This site on a bacterial VapC family toxin, from a type II toxin-antitoxin system, posed a problem of mixed chemistry. Its helices placed hydrophobic side chains beside charged and polar ones, so a binder had to cover greasy surface without stranding groups that needed water or a hydrogen-bond partner.

Target sequence: MKEYLLDTHTFLWSVSEPSKLSEKASEIIRDVSNVLYLSSASVWEIVIKHSLNRLEKTRHIEDIREFINDCIVQLQVTPLAITVADVLELSKLPYIHKDPFDRILVAQARVHDLTIITKDSSISRYKVRMVW

Starting nanobody sequence: QVQLVESGGGLVQAGGSLRLSCAASERSVSYNPMGWFRQAPGKEREFVAAITYVLSITDYADSVKGRFTISRDNNKNTISLQMNSLKPEDTAVYYCAAFPLRYFDVTESSVAHWGQGTQVTVSS

Predicted structure:
């Protein structure tokens, strides 16, 4: 059993466009013995981008709450709340890039000893485990 | 215990249409991807079509694309297969299937639950 943190795009691609996942990411996500976490930060990012019509595949969804809950059940992901300890870990991160959603995911992965499933090469600049 | 119950099979002339339905007995599979396989006499069971719960994403075998349409009614926990322009080669026992959650693989070996099958016969 291993524990992984999905980044926002990996989560969305898993339900909408699984062909965009690498072979390795797909293997990890399909294996039911692995625990998959979804951060509240990713949910927050999805809700914001949906309200701004910036998510092409979810643009026509009328009830974003129902959509997110259904995705969580379908992928069997474990929601991961953001704690004060998670946020304070940000103080230890170098200012490599500006995306606050990516930064909190890195912080949570470090606090909870998780490997991030992500294609985003900018995350590789942090001291954090990642896979793609 | 999960049971998948198919209906709608029968005898039809070539060029005709049939609609298969599959109902799941328990809500425990209501989020699973579901689909259809078929087995012609003397052949291995083959994938026909599948549909996901979220976003209703569909996948079809090349041999049925454009002729068959899979649909899902999540409120009734059922899937349907509309089969148009039927050919004698479509003659088979059609099986409803439920795949595991985290669906990425439509192979026979990945199926979590099978129905009992319904016969479709297409006469020339």
């Amino acid at each position: 059993m291993k524990e992984y943190l999905l980044d926002t795009h990996t989560f969305l691609w898993s339900v909408s466009e699984p062909s965009k996942l690498s072979e390795k990411a797909s293997e990890i996500i399909r294996d039911v013995s692995n625990v998959l976490y979804l951060s509240s930060a990713s949910v927050w990012e999805i809700v914001i981008k949906h309200s701004l019509n910036r998510l092409e595949k979810t643009r026509h969804i009328e009830d974003i709450r129902e959509f997110i809950n259904d995705c969580i059940v379908q992928l069997q992901v474990t929601p991961l709340a953001i704690t004060v300890a998670d946020v304070l870990e940000l103080s230890k991160l170098p200012y490599i890039h500006k995306d606050p959603f990516d930064r909190i995911l890195v912080a949570q992965a470090r606090v909870h000893d998780l490997t991030i499933i992500t294609k985003d090469s900018s995350i590789s600049r942090y001291k954090v485990r990642m896979v793609w | 215990q999960v049971q998948l119950v198919e209906s709608g099979g029968g005898l039809v002339q070539a060029g005709g249409s049939l609609r298969l339905s599959c109902a799941a007995s328990e809500r425990s599979v209501s989020y699973n991807p579901m689909g259809w396989f078929r087995q012609a006499p003397g052949k291995e069971r083959e994938f026909v079509a599948a549909i996901t719960y979220v976003l209703s994403i569909t996948d079809y075998a090349d041999s049925v694309k454009g002729r068959f349409t899979i649909s899902r009614d999540n409120n009734k926990n059922t899937i349907s297969l509309q089969m148009n322009s039927l050919k004698p080669e479509d003659t088979a026992v059609y099986y409803c299937a439920a795949f595991p959650l985290r669906y990425f693989d439509v192979t026979e070996s990945s199926v979590a639950h099978w129905g009992q099958g319904t016969q479709v016969t297409v006469s020339s």

All structures and binding effects were computed by a model rather than measured. Numbering is sequential along each chain and follows no antibody scheme.

In the starting complex, the binder's Y31 (CDR1) and Y53 and V54 (CDR2) gathered around the target helix bearing D70, while its L55 and I57 reached target S16. In CDR3, L101 lay against target Q74 and Q76, R102 hydrogen-bonded to the target backbone, F104 covered a patch around target L21 and I29, and D105 paired with target R30. Each mutant was compared with the parent sequence, meaning the best design up to that point.

## Mutant 1: Y53->R and R102->Q

Together, Y53->R and R102->Q in the binder were predicted to lower affinity sharply. Y53 had rested against target D70, while R102 had hydrogen-bonded to the backbone of target I29, D31, N34, L75 and Q76. Glutamine is shorter and neutral, and probably could not span that network. However, the mutant could not be placed reliably, and the pair did not separate the two effects.

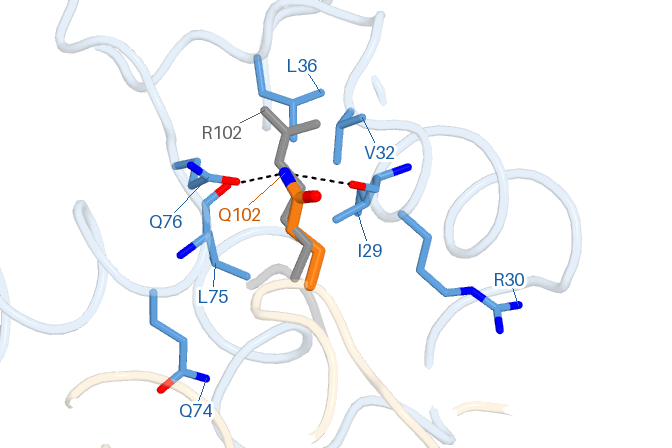
Binder R102->Q, with the old side chain in gray, the new one in orange, and target residues including I29, L36, L75 and Q76 in blue. Dashes in these pictures mark polar contacts in a single prediction; the text follows the consensus of the predictions, so the two can differ.

## Mutant 2: R102->Y

Once R102->Y was made, the binder was expected to grip the target far more loosely than the parent sequence did. No dependable binding geometry emerged. Arginine's guanidinium group can donate hydrogen bonds to backbone carbonyls in several directions, which a rigid ring tipped with a hydroxyl presumably could not imitate.

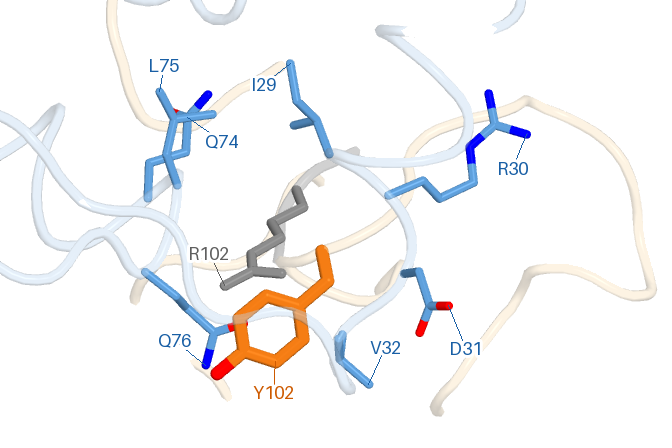
Binder R102->Y, laid onto the parent sequence's pose near target I29, D31, L75 and Q76.

## Mutant 3: I57->T

The predicted affinity conferred by I57->T trailed that of the parent sequence. In CDR2, I57 had leaned on target S16. Threonine keeps the branched shape but is smaller and more polar, so it may have covered that spot less well, although the mutant's placement was too uncertain to tell.

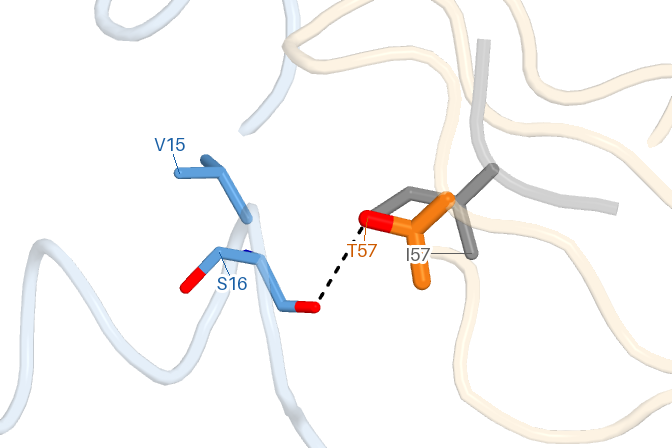
Binder I57->T beside target V15 and S16.

## Mutant 4: Y53->N

Taken alone, Y53->N was predicted to make binding much weaker than in the parent sequence. Tyrosine had laid a broad ring against target D70, and the shorter asparagine plausibly could not supply that contact. This remained an inference, since the new complex was poorly defined.

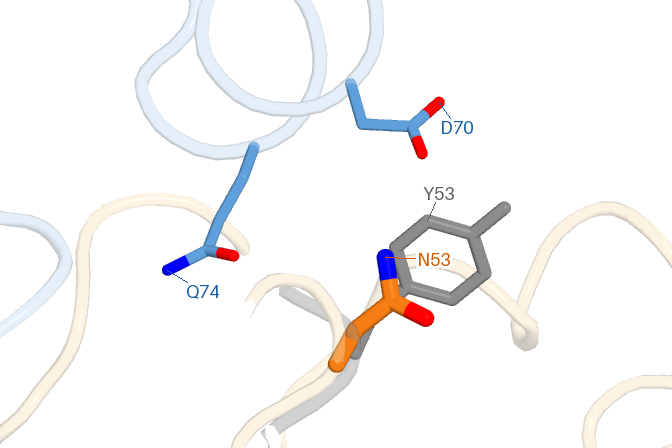
Binder Y53->N beside target D70 and Q74.

## Mutant 5: Y53->R and V54->M

The computed effect of Y53->R with V54->M was to lower affinity. Next to Y53, binder V54 had nestled among target F67, D70, C71 and Q74. A long methionine may have fitted badly where compact valine sat, but with an uncertain pose and a simultaneous mutation, neither residue could be blamed individually.

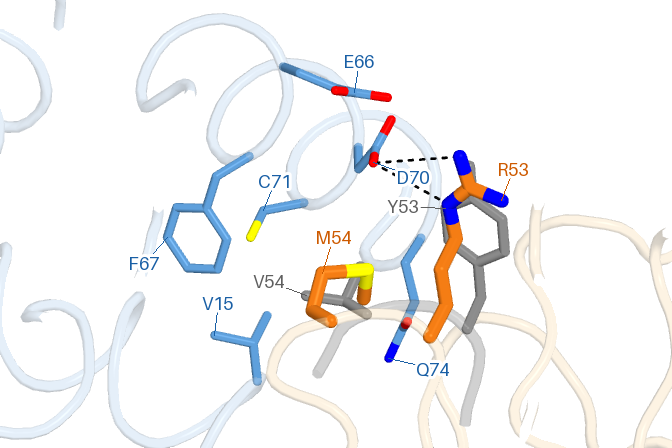
Binder V54->M and Y53->R near target E66, F67, D70, C71 and Q74.

## Mutant 6: R102->S and F104->Y

R102->S and F104->Y in CDR3 were expected to reduce affinity greatly, and they left the binder without a trustworthy pose. Serine was probably too short to reach the backbone groups that R102 had engaged. Tyrosine added a hydroxyl to a ring that had touched target S14, P18, L21, I29 and R30. Given mutant 2, losing arginine could have been enough, so the tyrosine's effect remained unknown.

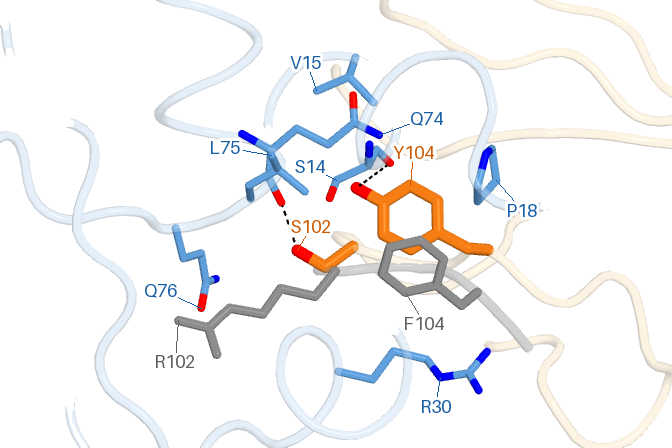
Binder R102->S and F104->Y near target S14, P18, R30, L75 and Q76.

## Mutant 7: V54->R

With V54->R in place, the modelled grip was far looser than that of the parent sequence. The mutation put a long, charged side chain where valine had met target F67 and C71. Crowding and the cost of burying a charge likely outweighed any attraction to target D70, though no reliable structure showed this.

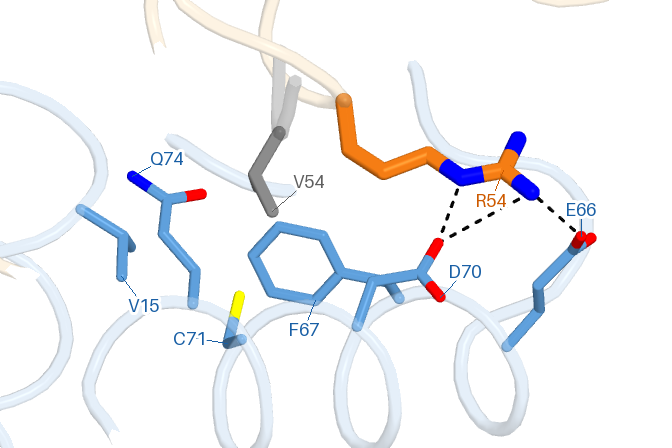
Binder V54->R among target V15, F67, D70, C71 and Q74.

## Mutant 8: L55->K and D105->M

The affinity predicted for L55->K with D105->M roughly equalled that of the parent sequence. Binder L55 had contacted target S16, I61 and F67, and D105 had formed a salt bridge with target R30. Neither replacement kept a lasting contact.

Elsewhere, binder T52 gained a hydrogen bond to target Q74 and binder Y53 reached target V73. The binder's Y31 lost touch with target D70, as did its L101 and the R102 backbone with target Q74. These shifts may have balanced out, or the original side chains may have contributed little. Neither mutation was carried forward.

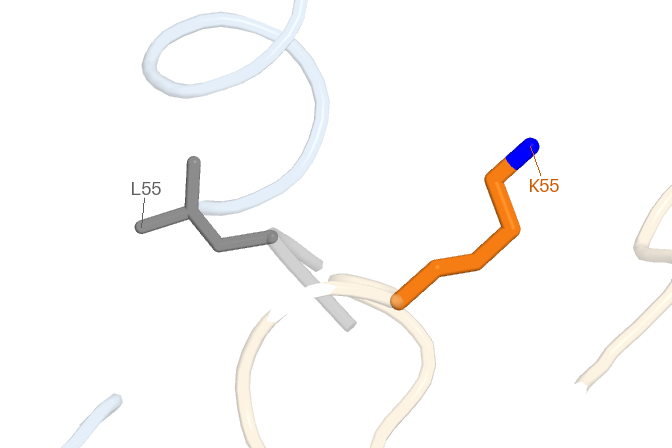
Binder L55->K, with the old binder laid onto the new pose and no target residue near enough to draw.

## Mutant 9: R102->L

On its own, the R102->L mutant was predicted to bind far less tightly than the parent sequence. Its position on the target was unresolved. Leucine might have mimicked arginine's nonpolar contact with target L36 and L75, but its side chain donates no hydrogen bonds. Alongside the other replacements here, this suggested that arginine's polar tip mattered greatly.

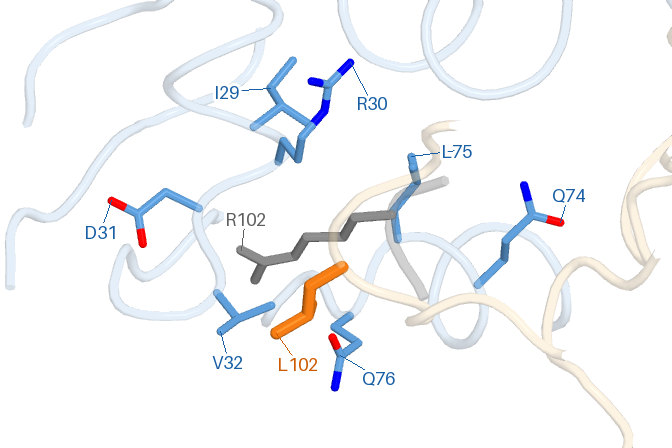
Binder R102->L, laid onto the parent sequence's pose near target I29, D31, Q74 and L75.

## Mutant 10: Y31->H

What Y31->H did to this binder was raise its predicted affinity. Histidine preserved this CDR1 position's contacts with target D70 and V73 and added a hydrogen bond to D70. The smaller ring apparently placed a donor where the carboxylate could use it, without sacrificing packing. H31 became part of the parent sequence.

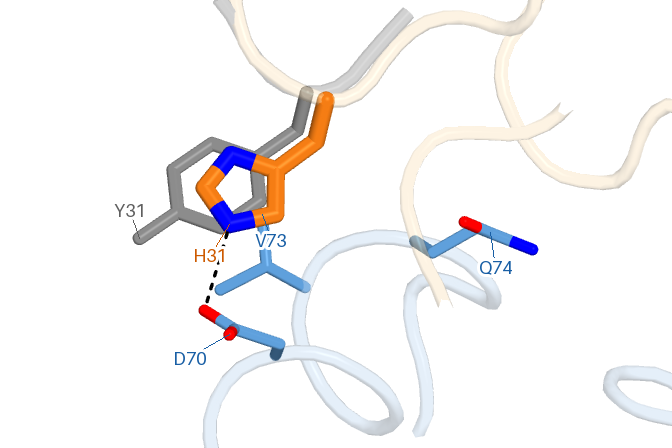
Binder Y31->H beside target D70, V73 and Q74.

## Mutant 11: Y53->A

Y53->A in the binder was expected to lower affinity steeply from that of the new parent sequence. Alanine left only a methyl group where the ring had met target D70, and no convincing pose remained. As with asparagine, insufficient reach seemed the likeliest cause.

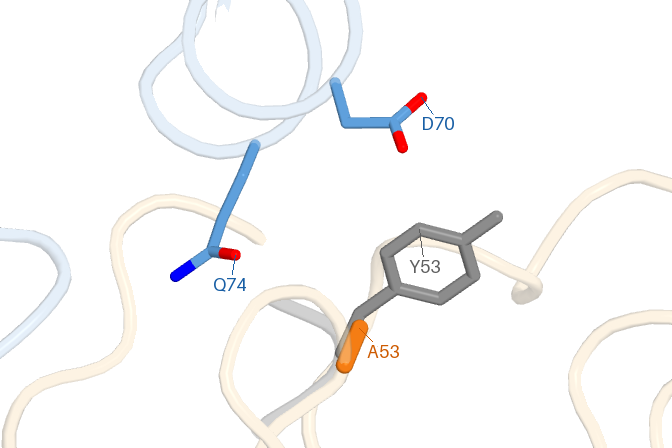
Binder Y53->A beside target D70 and Q74.

## Mutant 12: Y53->R

Once Y53->R was made, the binder was predicted to hold the target about as tightly as the parent sequence did. Arginine still lay against target D70 and also formed a salt bridge with it. The position therefore seemed to need a large side chain, though not necessarily an aromatic one. The cost of stripping water from the charges may have cancelled the bridge's benefit.

This tolerance cast suspicion on R102->Q and V54->M in mutants 1 and 5, although those mutants lacked H31. The parent sequence kept Y53.

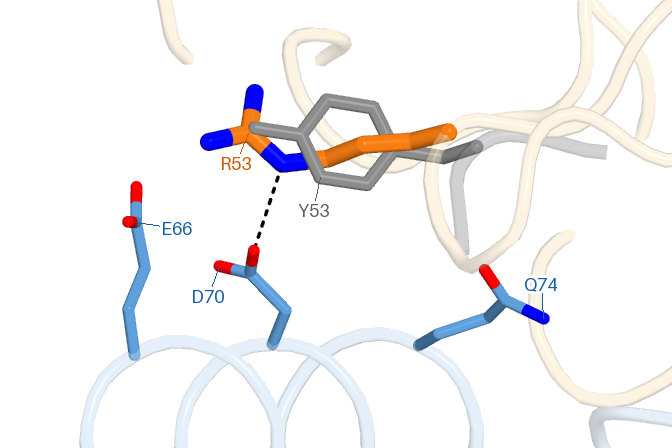
Binder Y53->R near target E66, D70 and Q74.

## Mutant 13: Y103->L and A112->V

The computed affinity conferred by Y103->L with A112->V exceeded that of the parent sequence. In CDR3, Y103 had made no persistent contact, whereas L103 settled against target S14, L21, S26, I29 and R30. That was largely the patch formerly covered by binder F104, which now only grazed the target. Binder R102 exchanged its bond to the backbone of target Q76 for another hydrogen bond to that residue, and binder V54 lost its backbone bond to target Q74.

Binder position 112 had no stable contact before or after. Leucine's fit was thus the more visible explanation, but no mutant isolated it. Both mutations were carried forward.

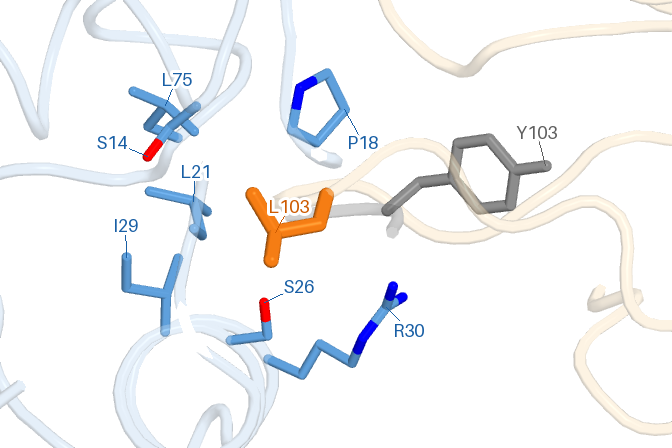
Binder Y103->L among target S14, L21, S26, I29 and R30.

## Mutant 14: F104->L

Taken alone, F104->L was predicted to give tighter binding than the parent sequence. F104 had merely brushed target P18 and R30, while L104 made a backbone hydrogen bond to R30. Binder V54 regained its backbone bond to target Q74, although binder R102 lost its hydrogen bond to target Q76 and binder D105 its salt bridge.

With L103 occupying the patch, a smaller neighbour perhaps let the loop settle, but these mixed changes did not fully explain the gain. L104 joined the parent sequence.

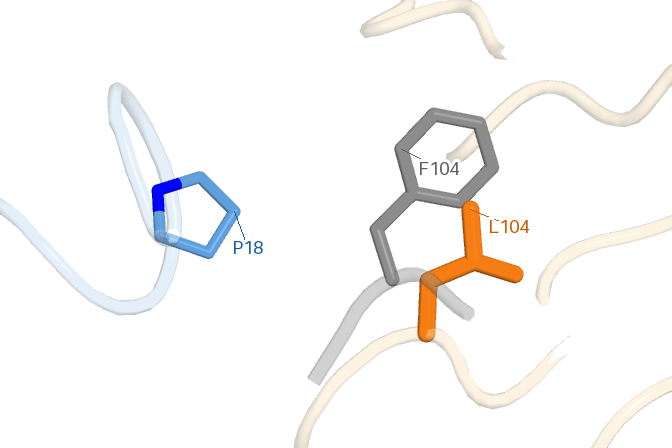
Binder F104->L beside target P18.

## Mutant 15: V54->T

The modelled consequence of V54->T was lower affinity. Threonine stayed against target D70, C71 and Q74 and hydrogen-bonded to Q74, but lost valine's contacts with target V15 and F67. Binder R102 recovered a hydrogen bond to target Q76. Because threonine and valine are nearly the same shape, the decline pointed to a need for nonpolar surface here. V54 was retained.

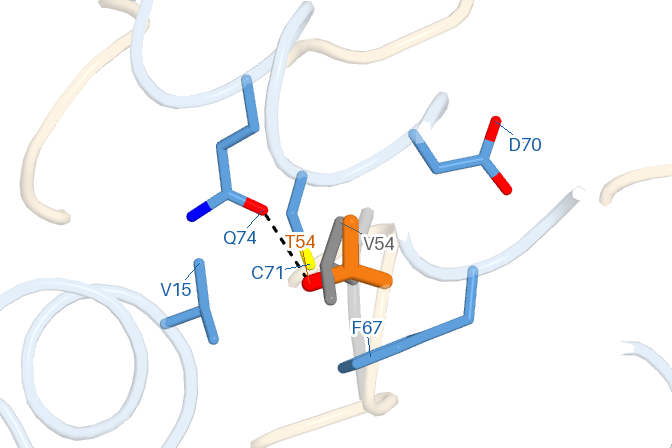
Binder V54->T among target V15, F67, D70, C71 and Q74.

## Mutant 16: L103->E

L103->E in the binder was expected to cut affinity severely. Glutamate formed a salt bridge with target R30 but gave up leucine's packing across target S14, L21, S26 and I29. Nearby, binder R102 traded a bond to the backbone of target I29 for one to Q76. Binder L104 picked up target P18 and S26, while it and D105 both lost their hold on target R30. The charge pair appeared to be a poor substitute for covering a hydrophobic patch, and L103 stayed.

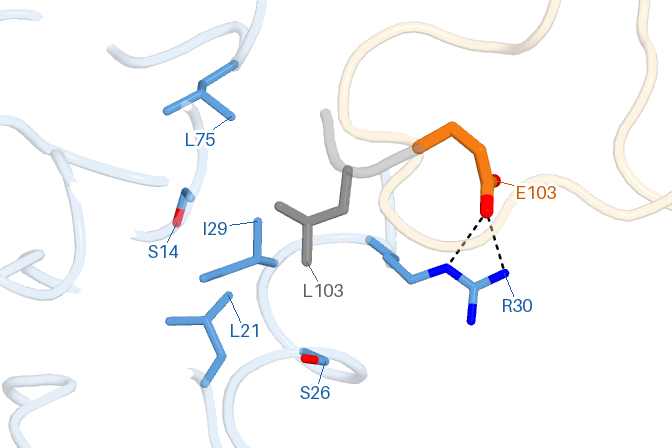
Binder L103->E among target S14, L21, S26, I29 and R30.

## The resulting design and the target's preferences

The best design was mutant 14, which carried Y31->H, Y103->L, F104->L and A112->V and was predicted to bind far more tightly than the starting nanobody.

Final sequence: QVQLVESGGGLVQAGGSLRLSCAASERSVSHNPMGWFRQAPGKEREFVAAITYVLSITDYADSVKGRFTISRDNNKNTISLQMNSLKPEDTAVYYCAAFPLRLLDVTESSVVHWGQGTQVTVSS

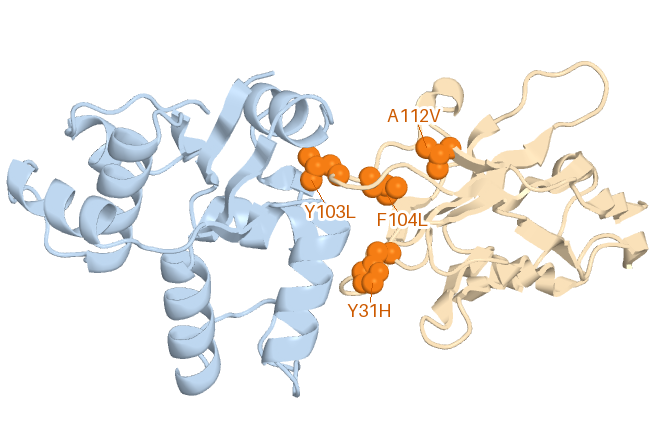
The whole final complex, with the target in pale blue, the binder in pale orange and the side chains that differ from the start as orange spheres.

In CDR3, the predictions favored arginine at binder position 102, hydrogen-bonded to the backbone of target I29, D31, N34 and L75. Every mutant lacking it fared far worse. They also favored leucine at 103, over target L21 and I29, and in that setting leucine rather than phenylalanine at 104. Any contribution from binder V112 remained unresolved.

Around target D70, they favored a binder with hydrogen-bonding histidine at 31, a large side chain such as tyrosine or arginine at 53, and compact, nonpolar valine at 54. Isoleucine was preferred to threonine at 57, while positions 55 and 105 tolerated the one joint replacement tried.

The predictions argued against replacing binder R102, shortening position 53, making 54 polar or charged, and putting an acid at 103. Added polar bonds looked useful only where the existing packing survived.